Client: My target is frataxin from Ordospora, a member of a protein family involved in iron-sulfur cluster assembly. The site is a face of its beta sheet with the adjoining loops, and I have an 86-residue minibinder for it.

Target: MKQETEGMVSKVLYHKLANNALEALSERLDDEFIDAEQDYKDGNLQVKIQDIGEYVFNKQPYTMQIWASSPVTGPRKFDINRDGWTDSRSGVSLQSYIDRELEQIKMKQKRTSNGQ

Starting binder: SNPYIEAVLKSPLNKQQVGMIEMFVEDFSKVGLESKFKKIGENLYSLKFDESEEFKENVEKALDMVRPFESLGLDDFIKILEKLIQ

Modelled complex:
């Protein structure tokens, strides 16, 4: 009983933490991408940004991760650990990842505006 | 019979789509597939399959992994996987 309860709590804890992360991400991206179309449901967050493309963030319970697809930098996987959600390859936080994505979008928009 | 199906995606894949498919295929072993999903041309893939119930169950798990990203234009890839469980 205790071990099955701990297993359920681990799975439940993953879902709670992942839901919290996606909810916070949804709010942040809504603030940062003021003209984006957003759809968040069932652990899946889609953000369409005009002239940039679509981001998708999705819970991946099989690996206890959050998977991301960026139209700018490609796919990423985030693990949950004592440091929060971090890129499974680089260790970069989900927050820093989003900071970097915003900077790349700004650079892309600046180049397009400057004359192409 | 033939343990492989050749599948042609109808449109050239963009970089984001290619990256996602590569990530899915890397993790297919984690959902019980040892299938060999190989790119054999720009829009051409070869998939190893069998007819066992275990294989079909594992393809369903793979579909659970892929379908959440359908909005990125992965419908043809999803349809290929769906044919494996018919």
């Amino acid at each position: 009983m205790k071990q099955e309860t701990e297993g359920m709590v681990s799975k439940v804890l993953y879902h709670k933490l992942a839901n919290n992360a996606l909810e916070a991400l949804s709010e942040r991206l809504d603030d940062e991408f003021i003209d984006a179309e957003q759809d968040y449901k069932d652990g899946n967050l889609q953000v369409k940004i005009q002239d940039i493309g679509e981001y998708v963030f999705n819970k991946q319970p099989y690996t206890m991760q959050i998977w991301a697809s960026s139209p700018v930098t490609g796919p990423r996987k985030f693990d949950i650990n004592r440091d929060g959600w971090t890129d499974s390859r680089s260790g970069v936080s989900l927050q820093s990842y989003i900071d970097r994505e915003l900077e790349q979008i700004k650079m892309k928009q600046k180049r397009t505006s400057n004359g192409q | 019979s033939n343990p492989y199906i050749e599948a042609v995606l109808k449109s050239p894949l963009n970089k984001q789509q290619v990256g996602m498919i590569e990530m899915f295929v890397e993790d297919f072993s984690k959902v019980g597939l040892e299938s060999k999903f190989k790119k054999i041309g720009e829009n051409l893939y070869s998939l190893k399959f069998d007819e066992s119930e275990e294989f079909k169950e594992n393809v369903e798990k793979a579909l659970d992994m892929v379908r959440p990203f359908e909005s990125l234009g992965l419908d043809d890839f999803i349809k290929i996987l769906e044919k494996l469980i018919q």

How do they meet?

Consultant: Through two binder helices. On helix 1, Q16 hydrogen-bonds to the target, M20 and M23 lie against target P75, and M23, F24 and D27 gather around target W67. On helix 2, M65 and F69 also reach that tryptophan, while P68, S71 and L72 rest on neighboring strands. These structures and all the binding effects are computed, not measured, and may be mistaken. Each trial is compared with the reference, the best design so far.

Client: What does P68S do to the binder?

Consultant: It ranks worse. Proline rests against target N58 and hydrogen-bonds through its backbone to target N44. Serine preserves both and adds a backbone hydrogen bond to N58, so the contacts do not explain the loss.

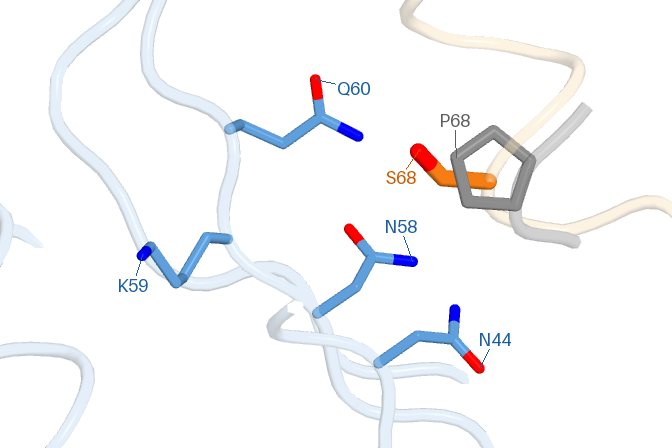
P68S near target N44 and N58, with the old side chain gray, the new one orange and target residues blue. In every panel, a dashed line is a polar contact in that particular model; the description keeps to bonds found in a majority of the models.

Client: And F69M, next door?

Consultant: Predicted affinity is lower. Phenylalanine spans target V56, N58, W67 and S69, whereas methionine reaches only N58 and W67. Binder M65 gains contacts, but Q16, M20 and P68 lose some. A flexible chain probably covers this stretch of sheet less well than a flat ring.

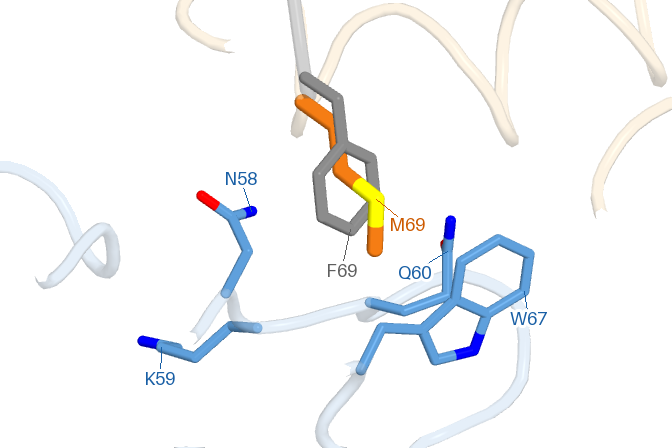
F69M near target N58 and W67, with the old binder laid onto the new pose.

Client: How about M23E+S71G?

Consultant: That is a large predicted loss. Glutamate retains methionine's contacts with target W67, P75 and K77 and forms salt bridges to target K77 and R89. Glycine gives up serine's hydrogen bond to target E54. Burying a charge beside nonpolar rings may cost more than the bridges repay, but either mutation could be responsible.

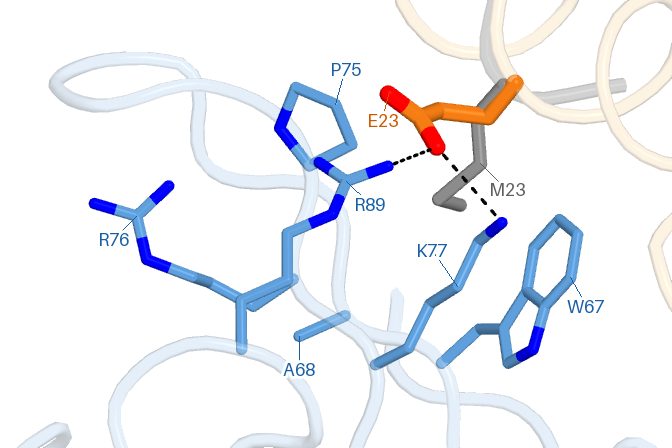
M23E among target W67, P75, K77 and R89.

Client: What happens with D27R?

Consultant: Predicted binding is much weaker. Arginine still touches target W67, but aspartate's salt bridge to target K77 disappears, the binder shifts, and its F24 leaves W67. Placing a positive charge beside that lysine plausibly unsettles the helix.

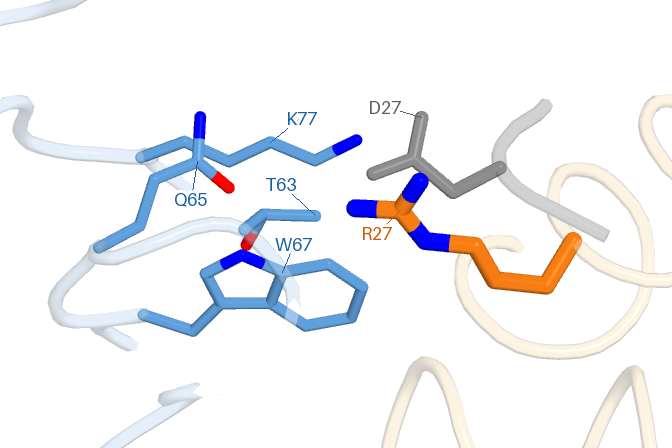
D27R beside target W67 and K77.

Client: How does E26S+F69L fare?

Consultant: It ranks far worse. In the reference, binder E26 only grazes target K77, while F69 is central to the packing. The variant has no reliable placement, so its contacts are unknown. Losing the ring is a reasonable suspect, though this trial cannot separate the mutations.

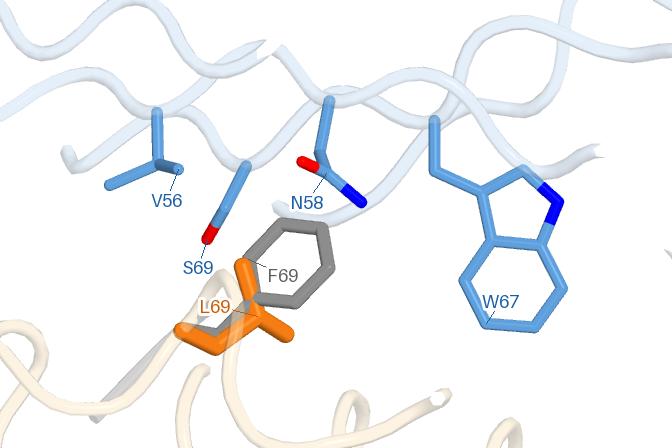
F69L near target V56, N58 and W67, with the variant overlaid on the reference pose.

Client: And R67K+S71G?

Consultant: Predicted affinity is far lower. Neither arginine nor lysine at binder position 67 holds a lasting target contact, and glycine again removes the hydrogen bond to target E54. Glycine could also loosen the helix. Both trials containing S71G do badly, but neither isolates it.

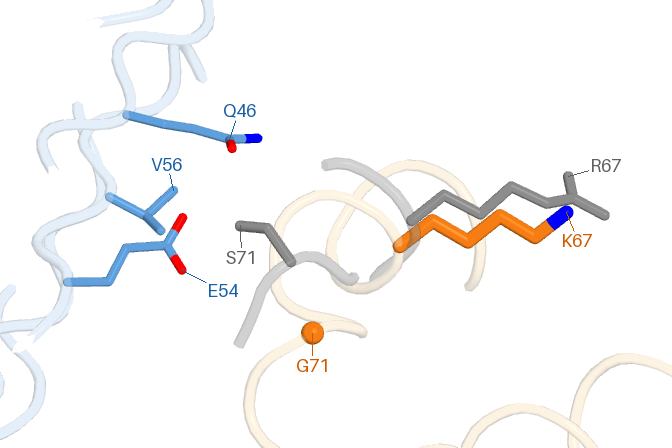
R67K+S71G, with target Q46, E54 and V56.

Client: What about G19Y on helix 1?

Consultant: It brings a large predicted loss. Glycine hardly meets target P75; tyrosine presses against it, while binder Q16 loses contact with target S70. The helix may need to approach closely here, in which case a bulky ring would disturb its neighbors.

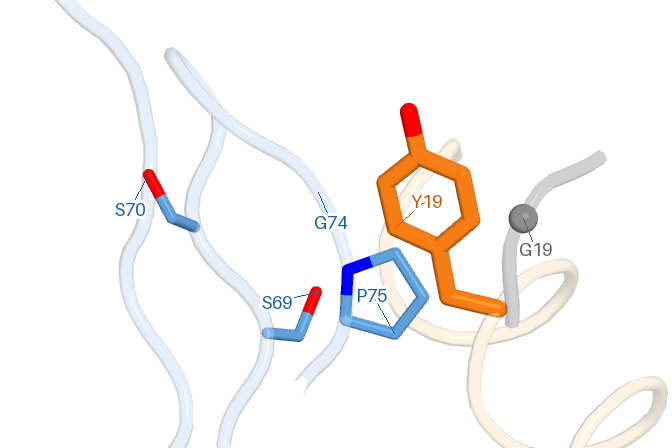
G19Y beside target S70, G74 and P75.

Client: What does P68Q give?

Consultant: Weaker predicted binding. Glutamine keeps proline's backbone bond to target N44 and its contact with target N58, and adds a hydrogen bond to N58. As with serine, the extra bond brings no benefit, perhaps because it merely replaces bonds to water.

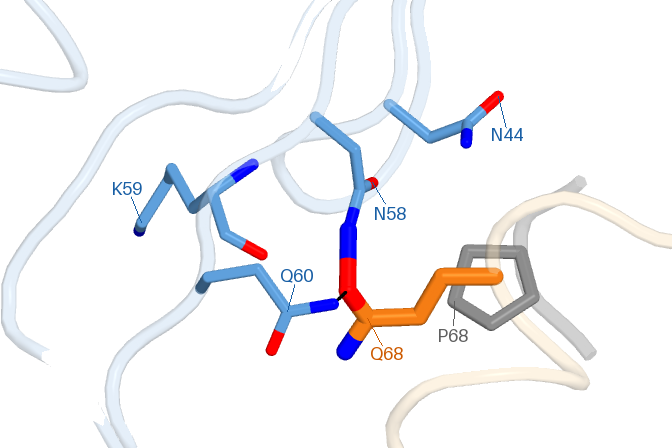
P68Q near target N44 and N58.

Client: And P68G?

Consultant: This ranks better and becomes the reference. Glycine keeps the backbone bond to target N44 but drops the packing against target N58. Elsewhere, binder M23 reaches target R76, and binder M65 makes a backbone hydrogen bond to target Q60. Having no side chain may let the helices settle differently. That M65 bond also appears in losing variants, however, so it cannot be the whole explanation.

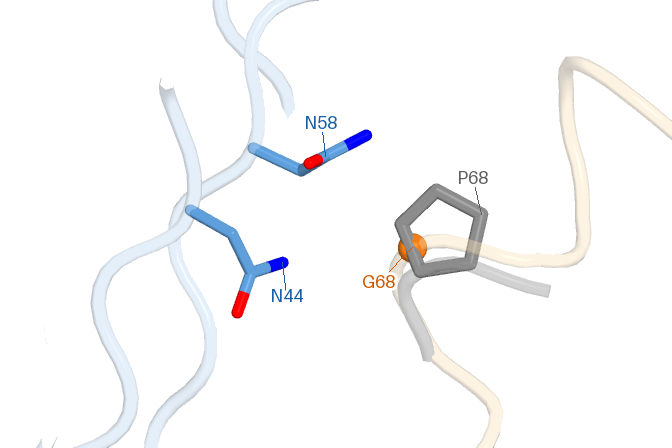
P68G beside target N44 and N58.

Client: With P68G carried forward, what does Q16V do?

Consultant: Predicted affinity is much lower. Glutamine hydrogen-bonds to target S69 and the backbone of target E54, and lies against target S70 and P71. Valine retains only the P71 contact. It is short and has no polar tip, which suggests that this position needs both reach and hydrogen bonding.

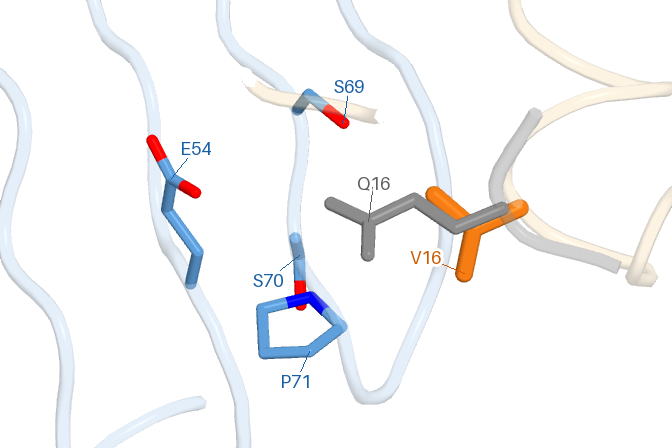
Q16V among target E54, S69, S70 and P71.

Client: How about F69K?

Consultant: The variant ranks far worse. It cannot be positioned on the target with any certainty. Phenylalanine covers target V56 and W67, and lysine would bring a charge to that largely nonpolar patch, probably without a partner to offset its loss of water.

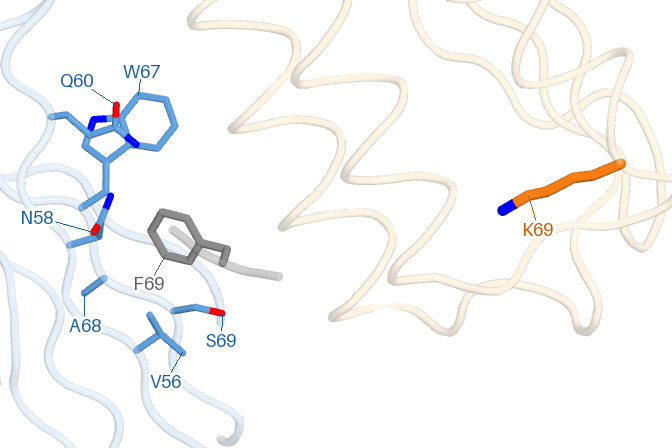
F69K near target V56, N58 and W67, with the variant superimposed on the reference pose.

Client: And F69H?

Consultant: Predicted binding is far weaker. Of phenylalanine's partners, histidine keeps only target N58, losing V56, W67 and S69. A new hydrogen bond from binder S71 to target Q46 does not compensate. A ring alone seems insufficient when it is smaller and more polar.

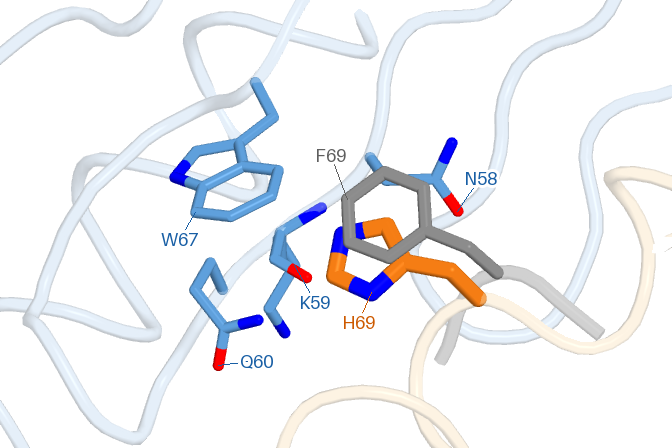
F69H near target N58 and W67, with the old binder overlaid on the new pose.

Client: What comes of M23W?

Consultant: A large predicted loss. Methionine lies against target W67, P75, R76 and K77. Tryptophan keeps P75 and K77, adding a backbone bond to K77 and contact with target R89, but leaves W67 and R76. The rigid ring apparently cannot follow the surface as the slender methionine does.

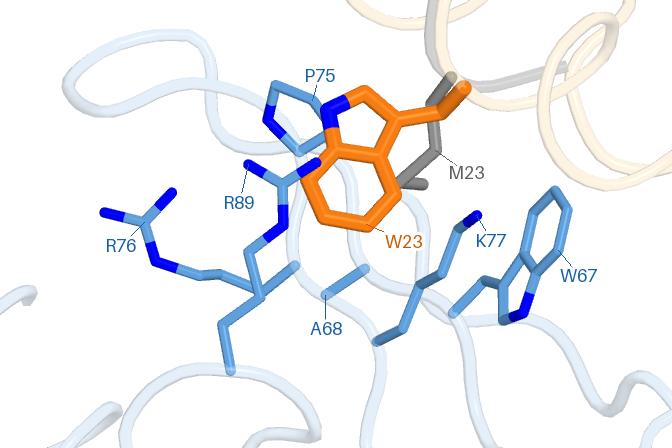
M23W among target W67, P75, K77 and R89.

Client: Where does L72H land?

Consultant: It ranks much worse. Leucine sits against target E54 and V56. Histidine keeps V56 and hydrogen-bonds to target E54 and S69, but binder F69 loses its contact with target S69, and other contacts rearrange. The polar ring may be trading a good nonpolar fit for less valuable bonds.

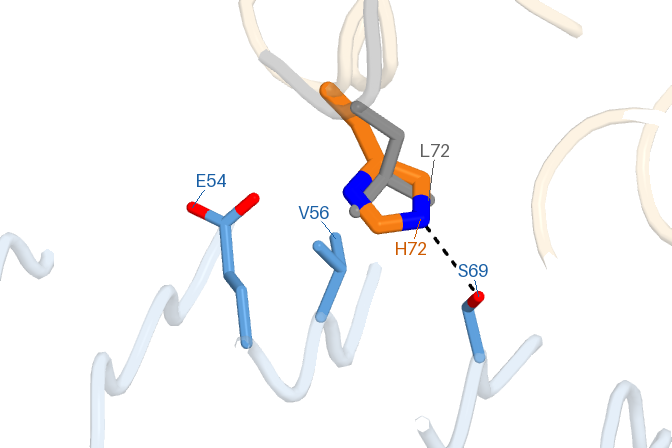
L72H beside target E54, V56 and S69.

Client: What about M23A+D27S?

Consultant: Predicted affinity is far lower, and no dependable bound arrangement emerges. In the reference, both binder residues touch target W67 and K77. Alanine removes most of methionine's packing surface and serine removes aspartate's charge, but their shares of the loss are unknown.

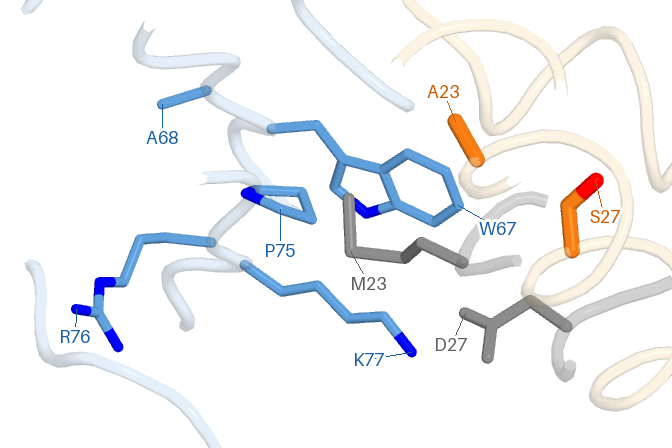
M23A+D27S near target W67, P75 and K77, with the variant laid onto the reference pose.

Client: And M23R+D27E?

Consultant: That gives much weaker predicted binding, again with a placement too uncertain to read contacts from. Arginine would put a positive charge near target K77, where methionine supplies nonpolar packing. Glutamate keeps aspartate's charge but lengthens its reach. Either could spoil the fit.

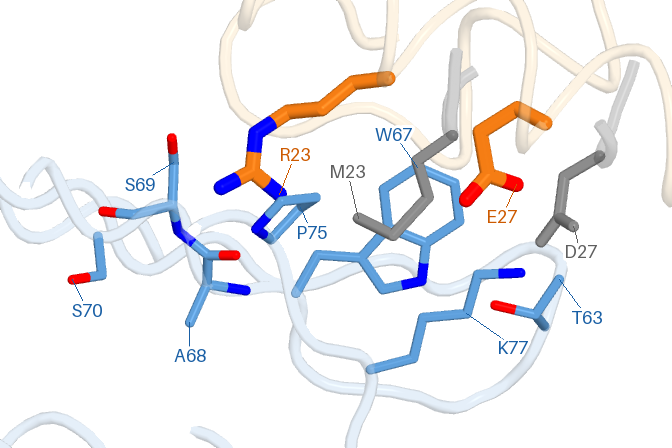
M23R+D27E near target W67, P75 and K77, with the variant overlaid on the reference pose.

Client: How does D27S+E51I compare?

Consultant: It is a predicted gain, and both mutations join P68G in the reference. Serine stays against target W67 and replaces the salt bridge to target K77 with a hydrogen bond. Binder K30 also no longer sits close to that lysine, which may ease repulsion. Binder position 51 is in a loop, with no consistent target contact before or after. Neither mutation can take sole credit, but the aspartate is evidently dispensable here, which casts suspicion on alanine in M23A+D27S.

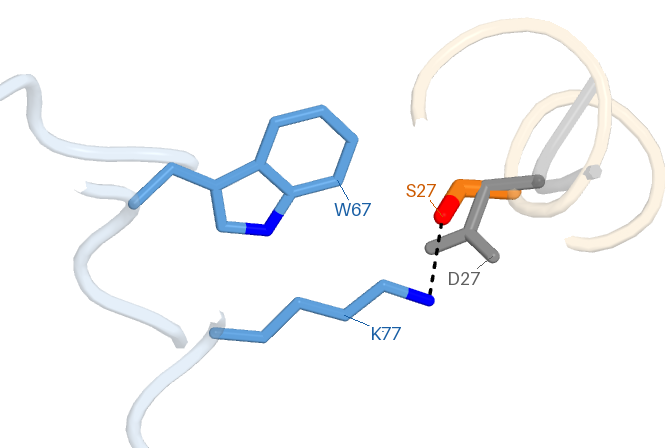
D27S beside target W67 and K77.

Client: What does Q16Y+F69Y do?

Consultant: It ranks far worse. Binder Y16 abandons glutamine's bonds to target E54 and S69, lying instead along target V72, T73 and G74 and bonding to the V72 backbone. Binder Y69 keeps target V56 and N58, but exchanges packing against target W67 and S69 for a hydrogen bond to the W67 backbone. Both anchoring positions change, so either may account for the loss.

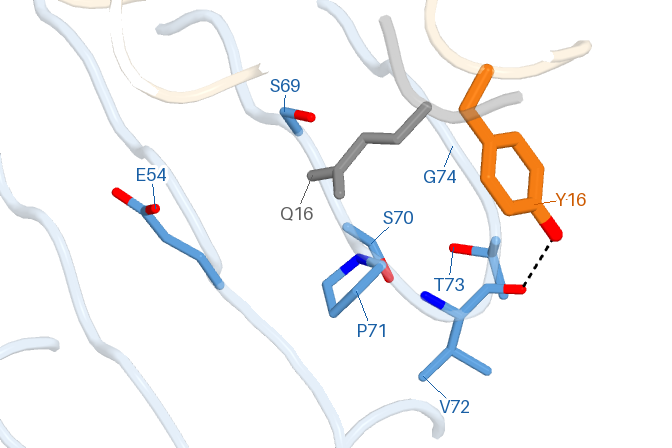
Q16Y with target E54, S69, V72, T73 and G74.

Client: Which design is best overall?

Consultant: The one carrying D27S+E51I+P68G. It ranks far better than the start, and its interface is predicted with confidence.

Final binder: SNPYIEAVLKSPLNKQQVGMIEMFVESFSKVGLESKFKKIGENLYSLKFDISEEFKENVEKALDMVRGFESLGLDDFIKILEKLIQ

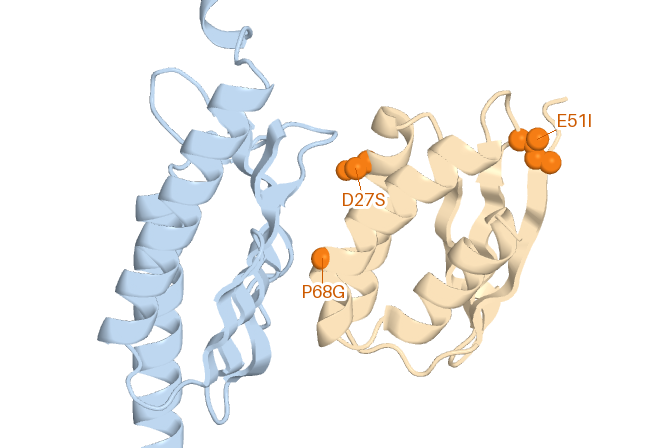
The final complex, with the target pale blue, the binder pale orange and the changes D27S+E51I+P68G as orange spheres.

Client: So what does this target want from a binder?

Consultant: The predictions favor a nonpolar center over target V56, W67 and P75, with well-placed polar contacts around it. On the binder, that means phenylalanine at 69, flexible methionine at 23 and aliphatic leucine at 72. M20, F24 and M65 support this packing, though no trial varies them.

Around that center, they favor glutamine at binder position 16, reaching target E54 and S69, and glycine at 19 and 68. Serine at 71 is probably worth keeping for its bond to target E54. Near target K77, a small hydrogen-bonding serine at binder position 27 does well, at least alongside E51I. In the final model, binder E26 forms salt bridges with target K77 and R89, while binder V31, K61 and D64 meet target Y62.

The predictions argue against bulky rings at binder positions 19 and 23, positive charge facing target K77, and charged or polar replacements in the nonpolar center. Above all, avoid giving up packing against target W67 for an extra hydrogen bond or salt bridge: variants that make that trade have lower predicted affinity.